Interviewer: The target is a thiol-disulfide isomerase from Pseudomonadota: MPEVSATRLRRQALKRLAVWAGAASLLPAAQAASFDLTRWPPSLAVPPLQAMDLQGKVWKLADLRGRAVLLNFWASWCEPCRAEMPTLQQLAEIYGPEKLVVLAINFREGPRRINQYVQATGMNLPVLLDPSGDIAKQWGANVFPTTILIDAEGRPRQRVRGEVDWTGREAAALVEPLLRR

The starting nanobody, numbered sequentially like the target, is: DVQLVESGGGLVQAGGSLRLSCAASGFTFSDYAMYWGRQAPGKGREWVSGITRRGRNLAYASSVKGRFTISRDNAKNTLYLQMNNLKPEDTALYYCVKLKGKAVMIGGGANLPFYWGQGTQVTVSS

A model of the two together, with the target as the first chain:
Amino acid sequence: MPEVSATRLRRQALKRLAVWAGAASLLPAAQAASFDLTRWPPSLAVPPLQAMDLQGKVWKLADLRGRAVLLNFWASWCEPCRAEMPTLQQLAEIYGPEKLVVLAINFREGPRRINQYVQATGMNLPVLLDPSGDIAKQWGANVFPTTILIDAEGRPRQRVRGEVDWTGREAAALVEPLLRR
Amino acid sequence: DVQLVESGGGLVQAGGSLRLSCAASGFTFSDYAMYWGRQAPGKGREWVSGITRRGRNLAYASSVKGRFTISRDNAKNTLYLQMNNLKPEDTALYYCVKLKGKAVMIGGGANLPFYWGQGTQVTVSS
């Protein structure tokens, strides 16, 4: 009597414990974010943006009203910038140019170096030149990558510092609100 | 929790050498660029040196270039600073720095969103 009952109870407990332990151990642990997110201060003036791209076209932020804008500050030697760049290109393709403009603002590199990078990687975003580094300074891009999220009314809303998978759920949560008025 | 624990400081005569270490935990060390900063008595913080996540790019403040060498051991989650030909103006609290995101600094910056340790004191006597 006791021997048979104890054996059945131990097997039943092991099954329940194994199922619970297995299921609990499969839950992902919390991870530190790969990027830091801060709000653009409401009291801070919006800097102007006017810069020439690699093909000689002049871009002005004021001409982009009606579309969300991502200003991505990068350099070709910046490993985390390189890691995220394909996902920025994919993001731009997903939303299309009528909804989203992604401008890759290059920090203090010459056109020859930038062209070598573009050809080696197949990057096809507009690349804006910042040879003095003044644009990065005016926009507070003191770490790279920094991405400034600007809504369709031309108001910067957030600064994203660090590498992002721009095709992931976290990025969708950052970008979708920019498309609303 | 991110933890950065510095060691290897001490008192040394001018011209001497020290090797600082920073033991890192609470994050994937090999995914991040790492930095050394210092703060001299009565002064603001200044950056000293930086190293990319794989150690392929190194940067130094002009005041230490040629005398200090940054390195890392990703298998041991440890950042190092070899300090040679020490001068009295090198006297400072030295601390290691991790940025909050996977990012690199664009030069010196005191108010960046980063983690730092409590530091290790380096004192150089004349």

Designer: All structures and outcomes here are computational predictions, judged at the binding interface, with nothing measured.

Interviewer: What happens when the first trial combines Y32N in CDR1 with K100Q and L112Q in CDR3?

Designer: Computed binding falls sharply. In the parent, the best design so far, Y32 grazes the target's A33 and S34, K100 rests against its D36, and L112 against its N142 and V143. The variant has no reliable pose, so losing the charge or the hydrophobic packing is only a possible cause. We keep the parent.

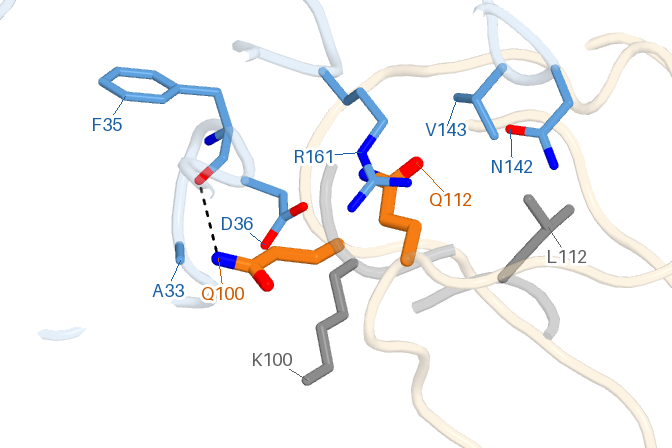
K100Q and L112Q near the target's D36, N142 and V143, with old side chains gray, new ones orange and target residues blue. Throughout, dashed lines are the polar contacts of just the one model drawn; the text counts only contacts that most of the models share.

Interviewer: What about G107F and G108P, in CDR3?

Designer: The modelled interface improves, making this the parent. Neither glycine holds a steady contact. The new phenylalanine lies against the target's own F107, plus A136, K137 and N142, and forms a backbone hydrogen bond with N142. P108 makes no lasting contact but may stiffen the loop, so either mutation could contribute.

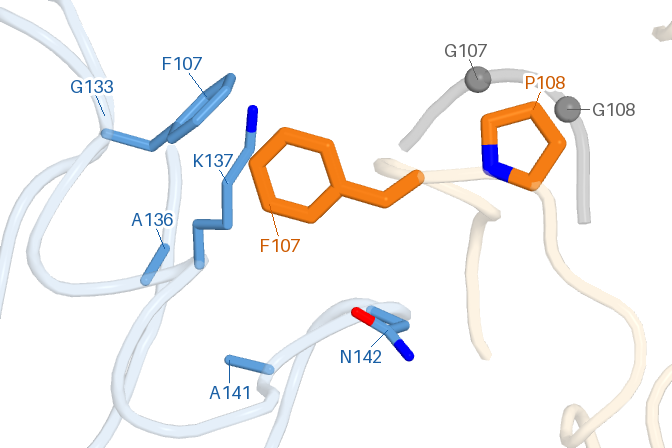
G107F and G108P beside the target's F107, A136, K137 and N142.

Interviewer: And V104I with G109P, in the same loop?

Designer: That ranks far lower and is dropped. The parent's V104 nestles against the target's W77, C78, P80 and F144, while G109 has no stable contact. No dependable pose emerges to show what changes.

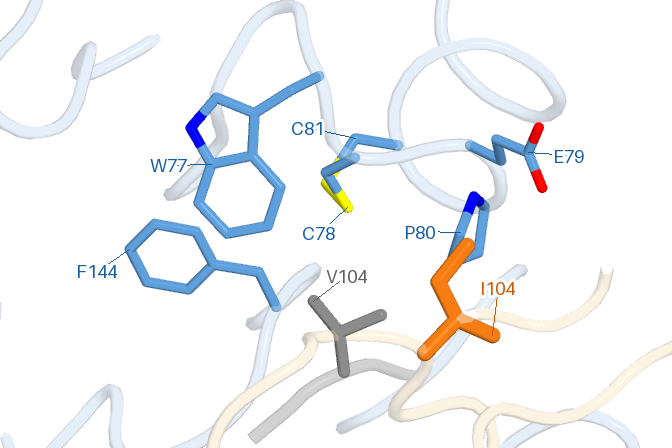
V104I with the target's W77, C78, P80 and F144.

Interviewer: How does V104I do alone?

Designer: It is predicted to be tolerated, ranking about level, so the parent stays. Isoleucine keeps the backbone hydrogen bond to the target's F144 but packs only against P80, and the binder's L112 leaves the target's V143. This points to G109P, alone or in combination, in the previous trial; perhaps the loop needs glycine's flexibility there.

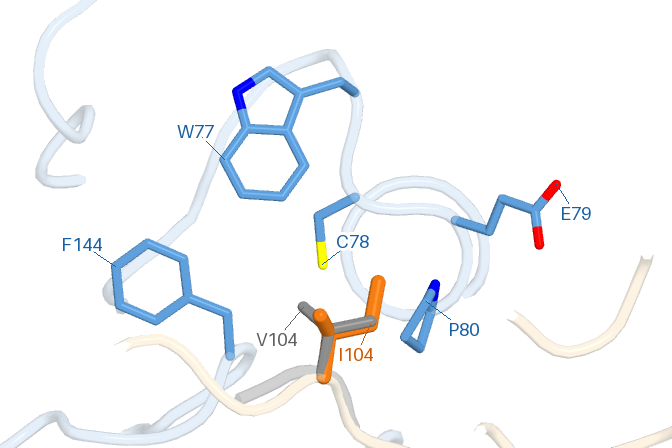
V104I near the target's P80 and F144.

Interviewer: What does I106Y do in CDR3?

Designer: It is predicted to weaken binding greatly and is set aside. I106 sits among the target's W77, F107, N142, V143 and F144, a largely hydrophobic patch. Tyrosine keeps the aromatic neighbours and hydrogen-bonds to the target's R108, but stops packing against N142 and V143. The pose shifts and contacts elsewhere go, suggesting the ring fits poorly.

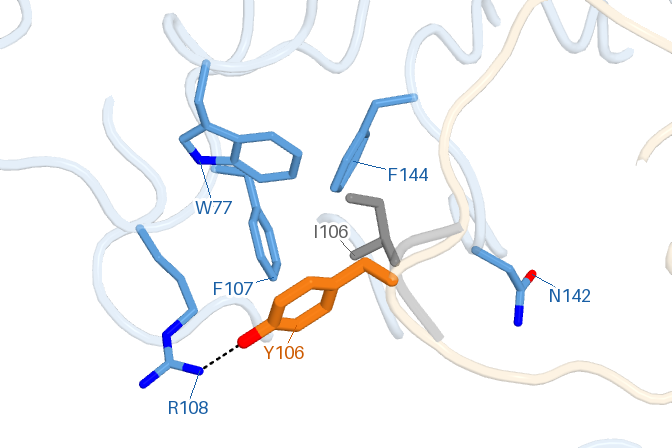
I106Y among the target's W77, F107, R108 and F144.

Interviewer: And I106K?

Designer: Computed binding drops steeply, so isoleucine stays. Lysine still reaches the target's aromatic residues but loses both its packing and its backbone bond with N142. Next door, the binder's F107 loses the target's A136 and K137 and its own bond to N142. A charge probably sits badly in this nonpolar site.

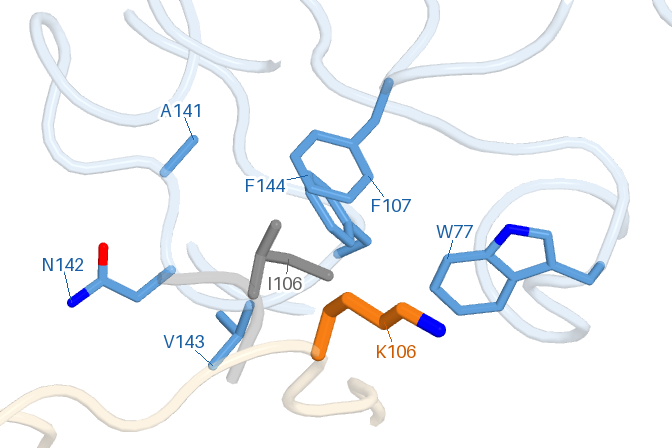
I106K among the target's W77, F107, N142 and F144.

Interviewer: What comes of K100R?

Designer: The ranking is essentially unchanged, and we keep lysine. In this parent it only brushes the target's A33 and D36, whereas arginine forms a salt bridge with D36. But the pose moves and the binder's V104 leaves the target's P80, which may cancel the gain.

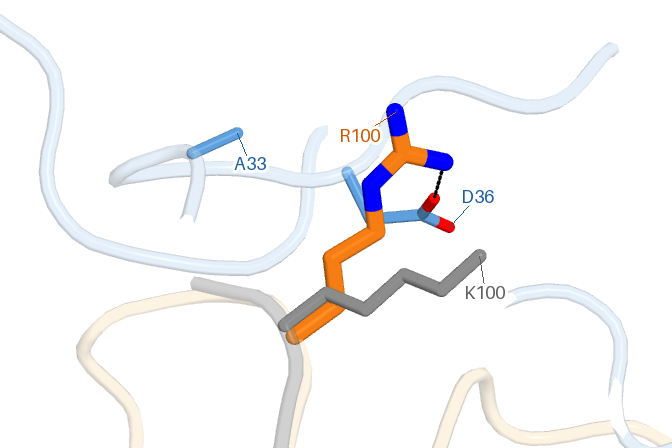
K100R beside the target's A33 and D36.

Interviewer: Take G26R, R53V and I106T together, one in each CDR.

Designer: They are predicted to be very damaging and are discarded. G26 has no regular contact, but R53 forms salt bridges with the target's E79 and E163. Valine cannot supply those, and threonine brings less nonpolar surface to the patch I106 occupies. With no trustworthy pose, the blame stays unassigned.

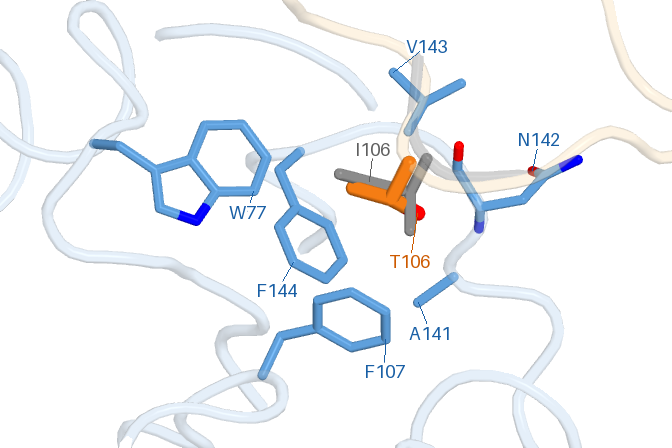
I106T with the target's W77, F107, V143 and F144.

Interviewer: What about G101M in CDR3?

Designer: It is predicted to strengthen binding and becomes the parent. Glycine only skims the target's A33 to D36 stretch and R161. Methionine settles against the target's F35, R161 and G162, probably filling space that glycine leaves empty. The gain comes even though the binder's P113 loses the target's D36 and R161.

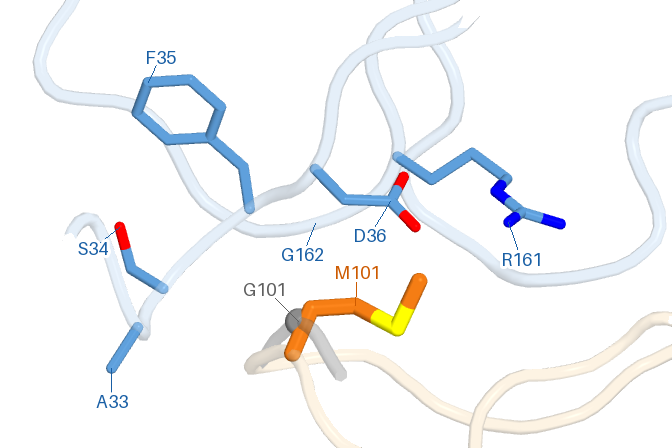
G101M against the target's F35, R161 and G162.

Interviewer: How do Y32V, K102P and F107W fare?

Designer: The modelled interface deteriorates badly, so none is kept. Valine loses Y32's hydrogen bond to the target's A33 backbone. Proline, lacking an amide hydrogen, keeps K102's backbone bond with the target's E163 but loses the one with S34. Tryptophan gains the target's A141 but leaves its F107. The pose also shifts, breaking the salt bridge from the binder's R53 to the target's E163. Any of these could matter.

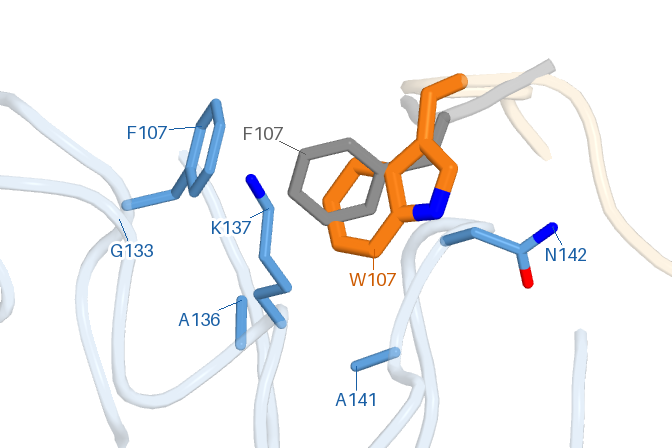
F107W near the target's A136, K137, A141 and N142.

Interviewer: And N57I in CDR2, with M101Y and V104T?

Designer: This ranks much lower, leaving the parent in place. Isoleucine gives up N57's faint touch on the target's W77. Tyrosine hydrogen-bonds to the target's R161 but loses methionine's contact with G162. Threonine retains the backbone bond to the target's F144 but none of valine's packing. A polar group may be unwelcome there, though this trial cannot isolate it.

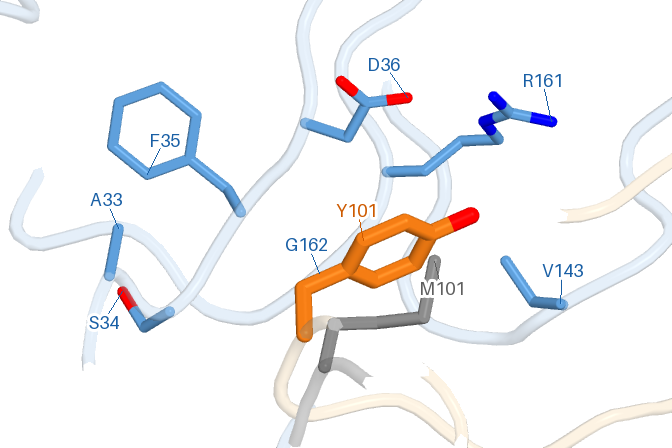
M101Y beside the target's S34, F35, D36 and R161.

Interviewer: What happens with L99I, A103F and L112M, all in CDR3?

Designer: Computed binding goes down a long way, and they are dropped. All three parent residues lean on the target's V143. The replacements are hydrophobic too, so shape may be the issue, particularly a ring replacing alanine, but there is no credible pose to check.

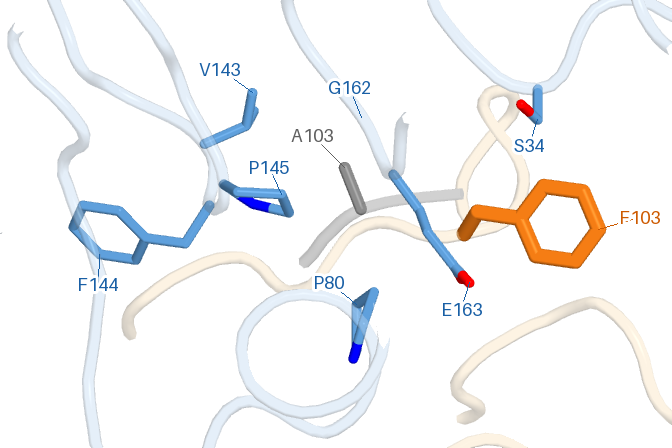
A103F with the target's V143, F144 and P145.

Interviewer: What about R54S and N57I in CDR2, together with V104I?

Designer: The combination is predicted to be advantageous and becomes the parent. R54 has a salt bridge with the target's E79 but lies near its positive R82. Serine removes that repulsion and hydrogen-bonds to E79, as the binder's T52 now does too. I57 has no steady contact, yet its neighbours R56 and L58 come to rest on the target's W77. I104 packs against the target's W77, C78 and P80. Since V104I alone is neutral in an earlier parent, CDR2 plausibly drives the gain, though no mutation is isolated here.

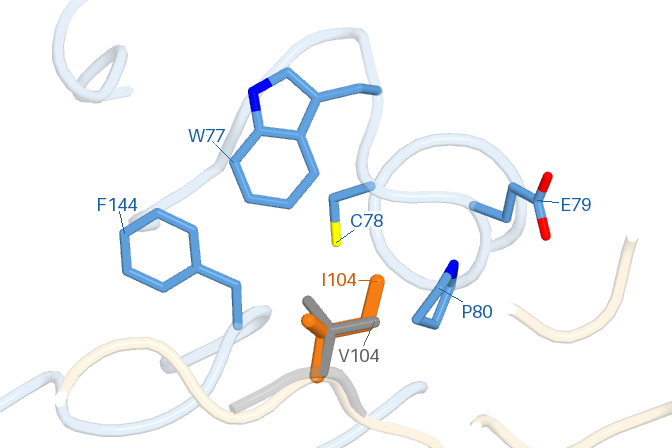
V104I against the target's W77, C78 and P80.

Interviewer: What does I106R do?

Designer: It is predicted to weaken binding and is not adopted. Of isoleucine's partners on the target, arginine keeps only W77, and the backbone bond to N142 disappears. As with lysine, a long charged chain seems ill suited to this patch.

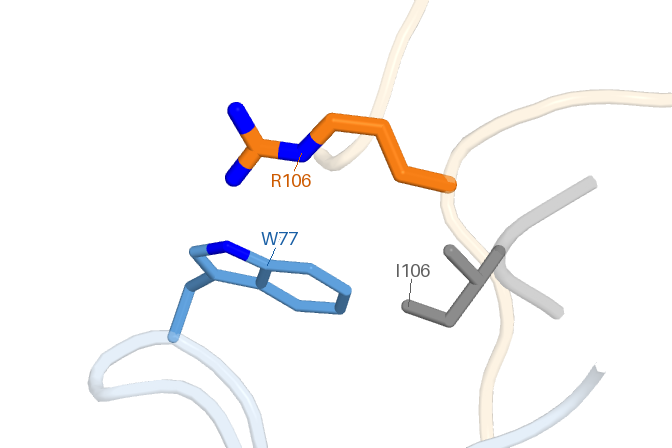
I106R beside the target's W77.

Interviewer: And I104R?

Designer: The modelled interface deteriorates sharply, so the parent stands. Arginine keeps the target's W77 and the backbone bond to F144 but loses C78 and P80. The binder's T52, R56 and L58 also lose their contacts, suggesting that a large charged residue here unsettles CDR2.

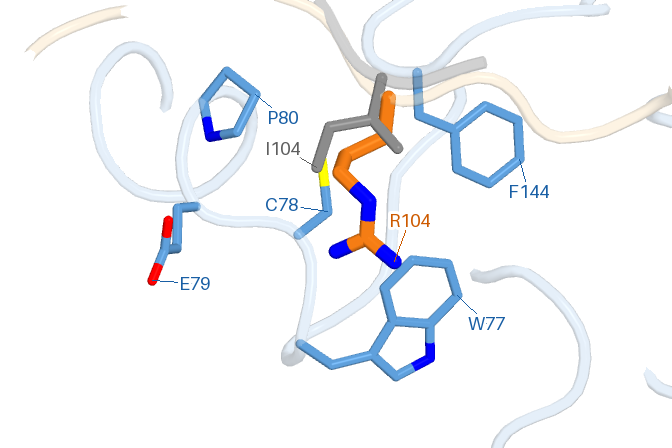
I104R near the target's W77, C78, P80 and F144.

Interviewer: Which design is best overall?

Designer: The one carrying R54S, N57I, G101M, V104I, G107F and G108P. It ranks far above the start, with a confidently predicted interface: DVQLVESGGGLVQAGGSLRLSCAASGFTFSDYAMYWGRQAPGKGREWVSGITRSGRILAYASSVKGRFTISRDNAKNTLYLQMNNLKPEDTALYYCVKLKMKAIMIFPGANLPFYWGQGTQVTVSS

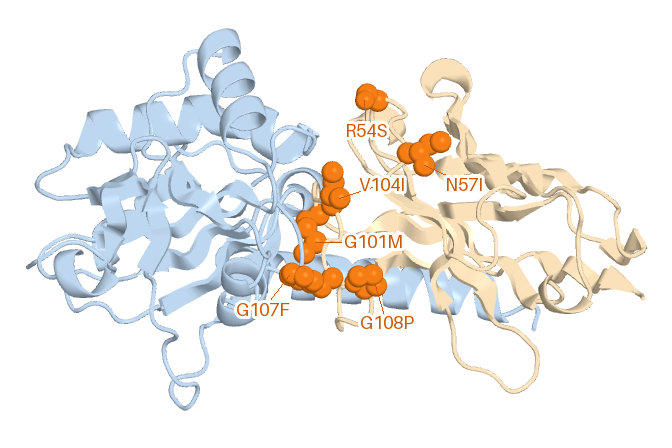
The final complex, with the target pale blue, the binder pale orange and side chains differing from the start as orange spheres.

Interviewer: So what does this target want from a binder?

Designer: The predictions favor a CDR3 that makes backbone hydrogen bonds to the target's S34, E163, F144 and N142, supported by well-fitted nonpolar side chains. On the binder, that means valine or isoleucine at 104, isoleucine at 106 and methionine at 101. The best design also has phenylalanine at 107 beside proline at 108, and keeps L99, A103 and L112 around the target's V143. In CDR2, it offers the target's E79 hydrogen bonds from T52 and S54, its E163 a positive charge from R53, and its W77 packing from R56 and L58.

The predictions argue against arginine at binder position 104 and lysine, arginine or tyrosine at 106. Less certainly, they discourage proline at 102 or 109, bulk at 103 and positive charge near the target's R82.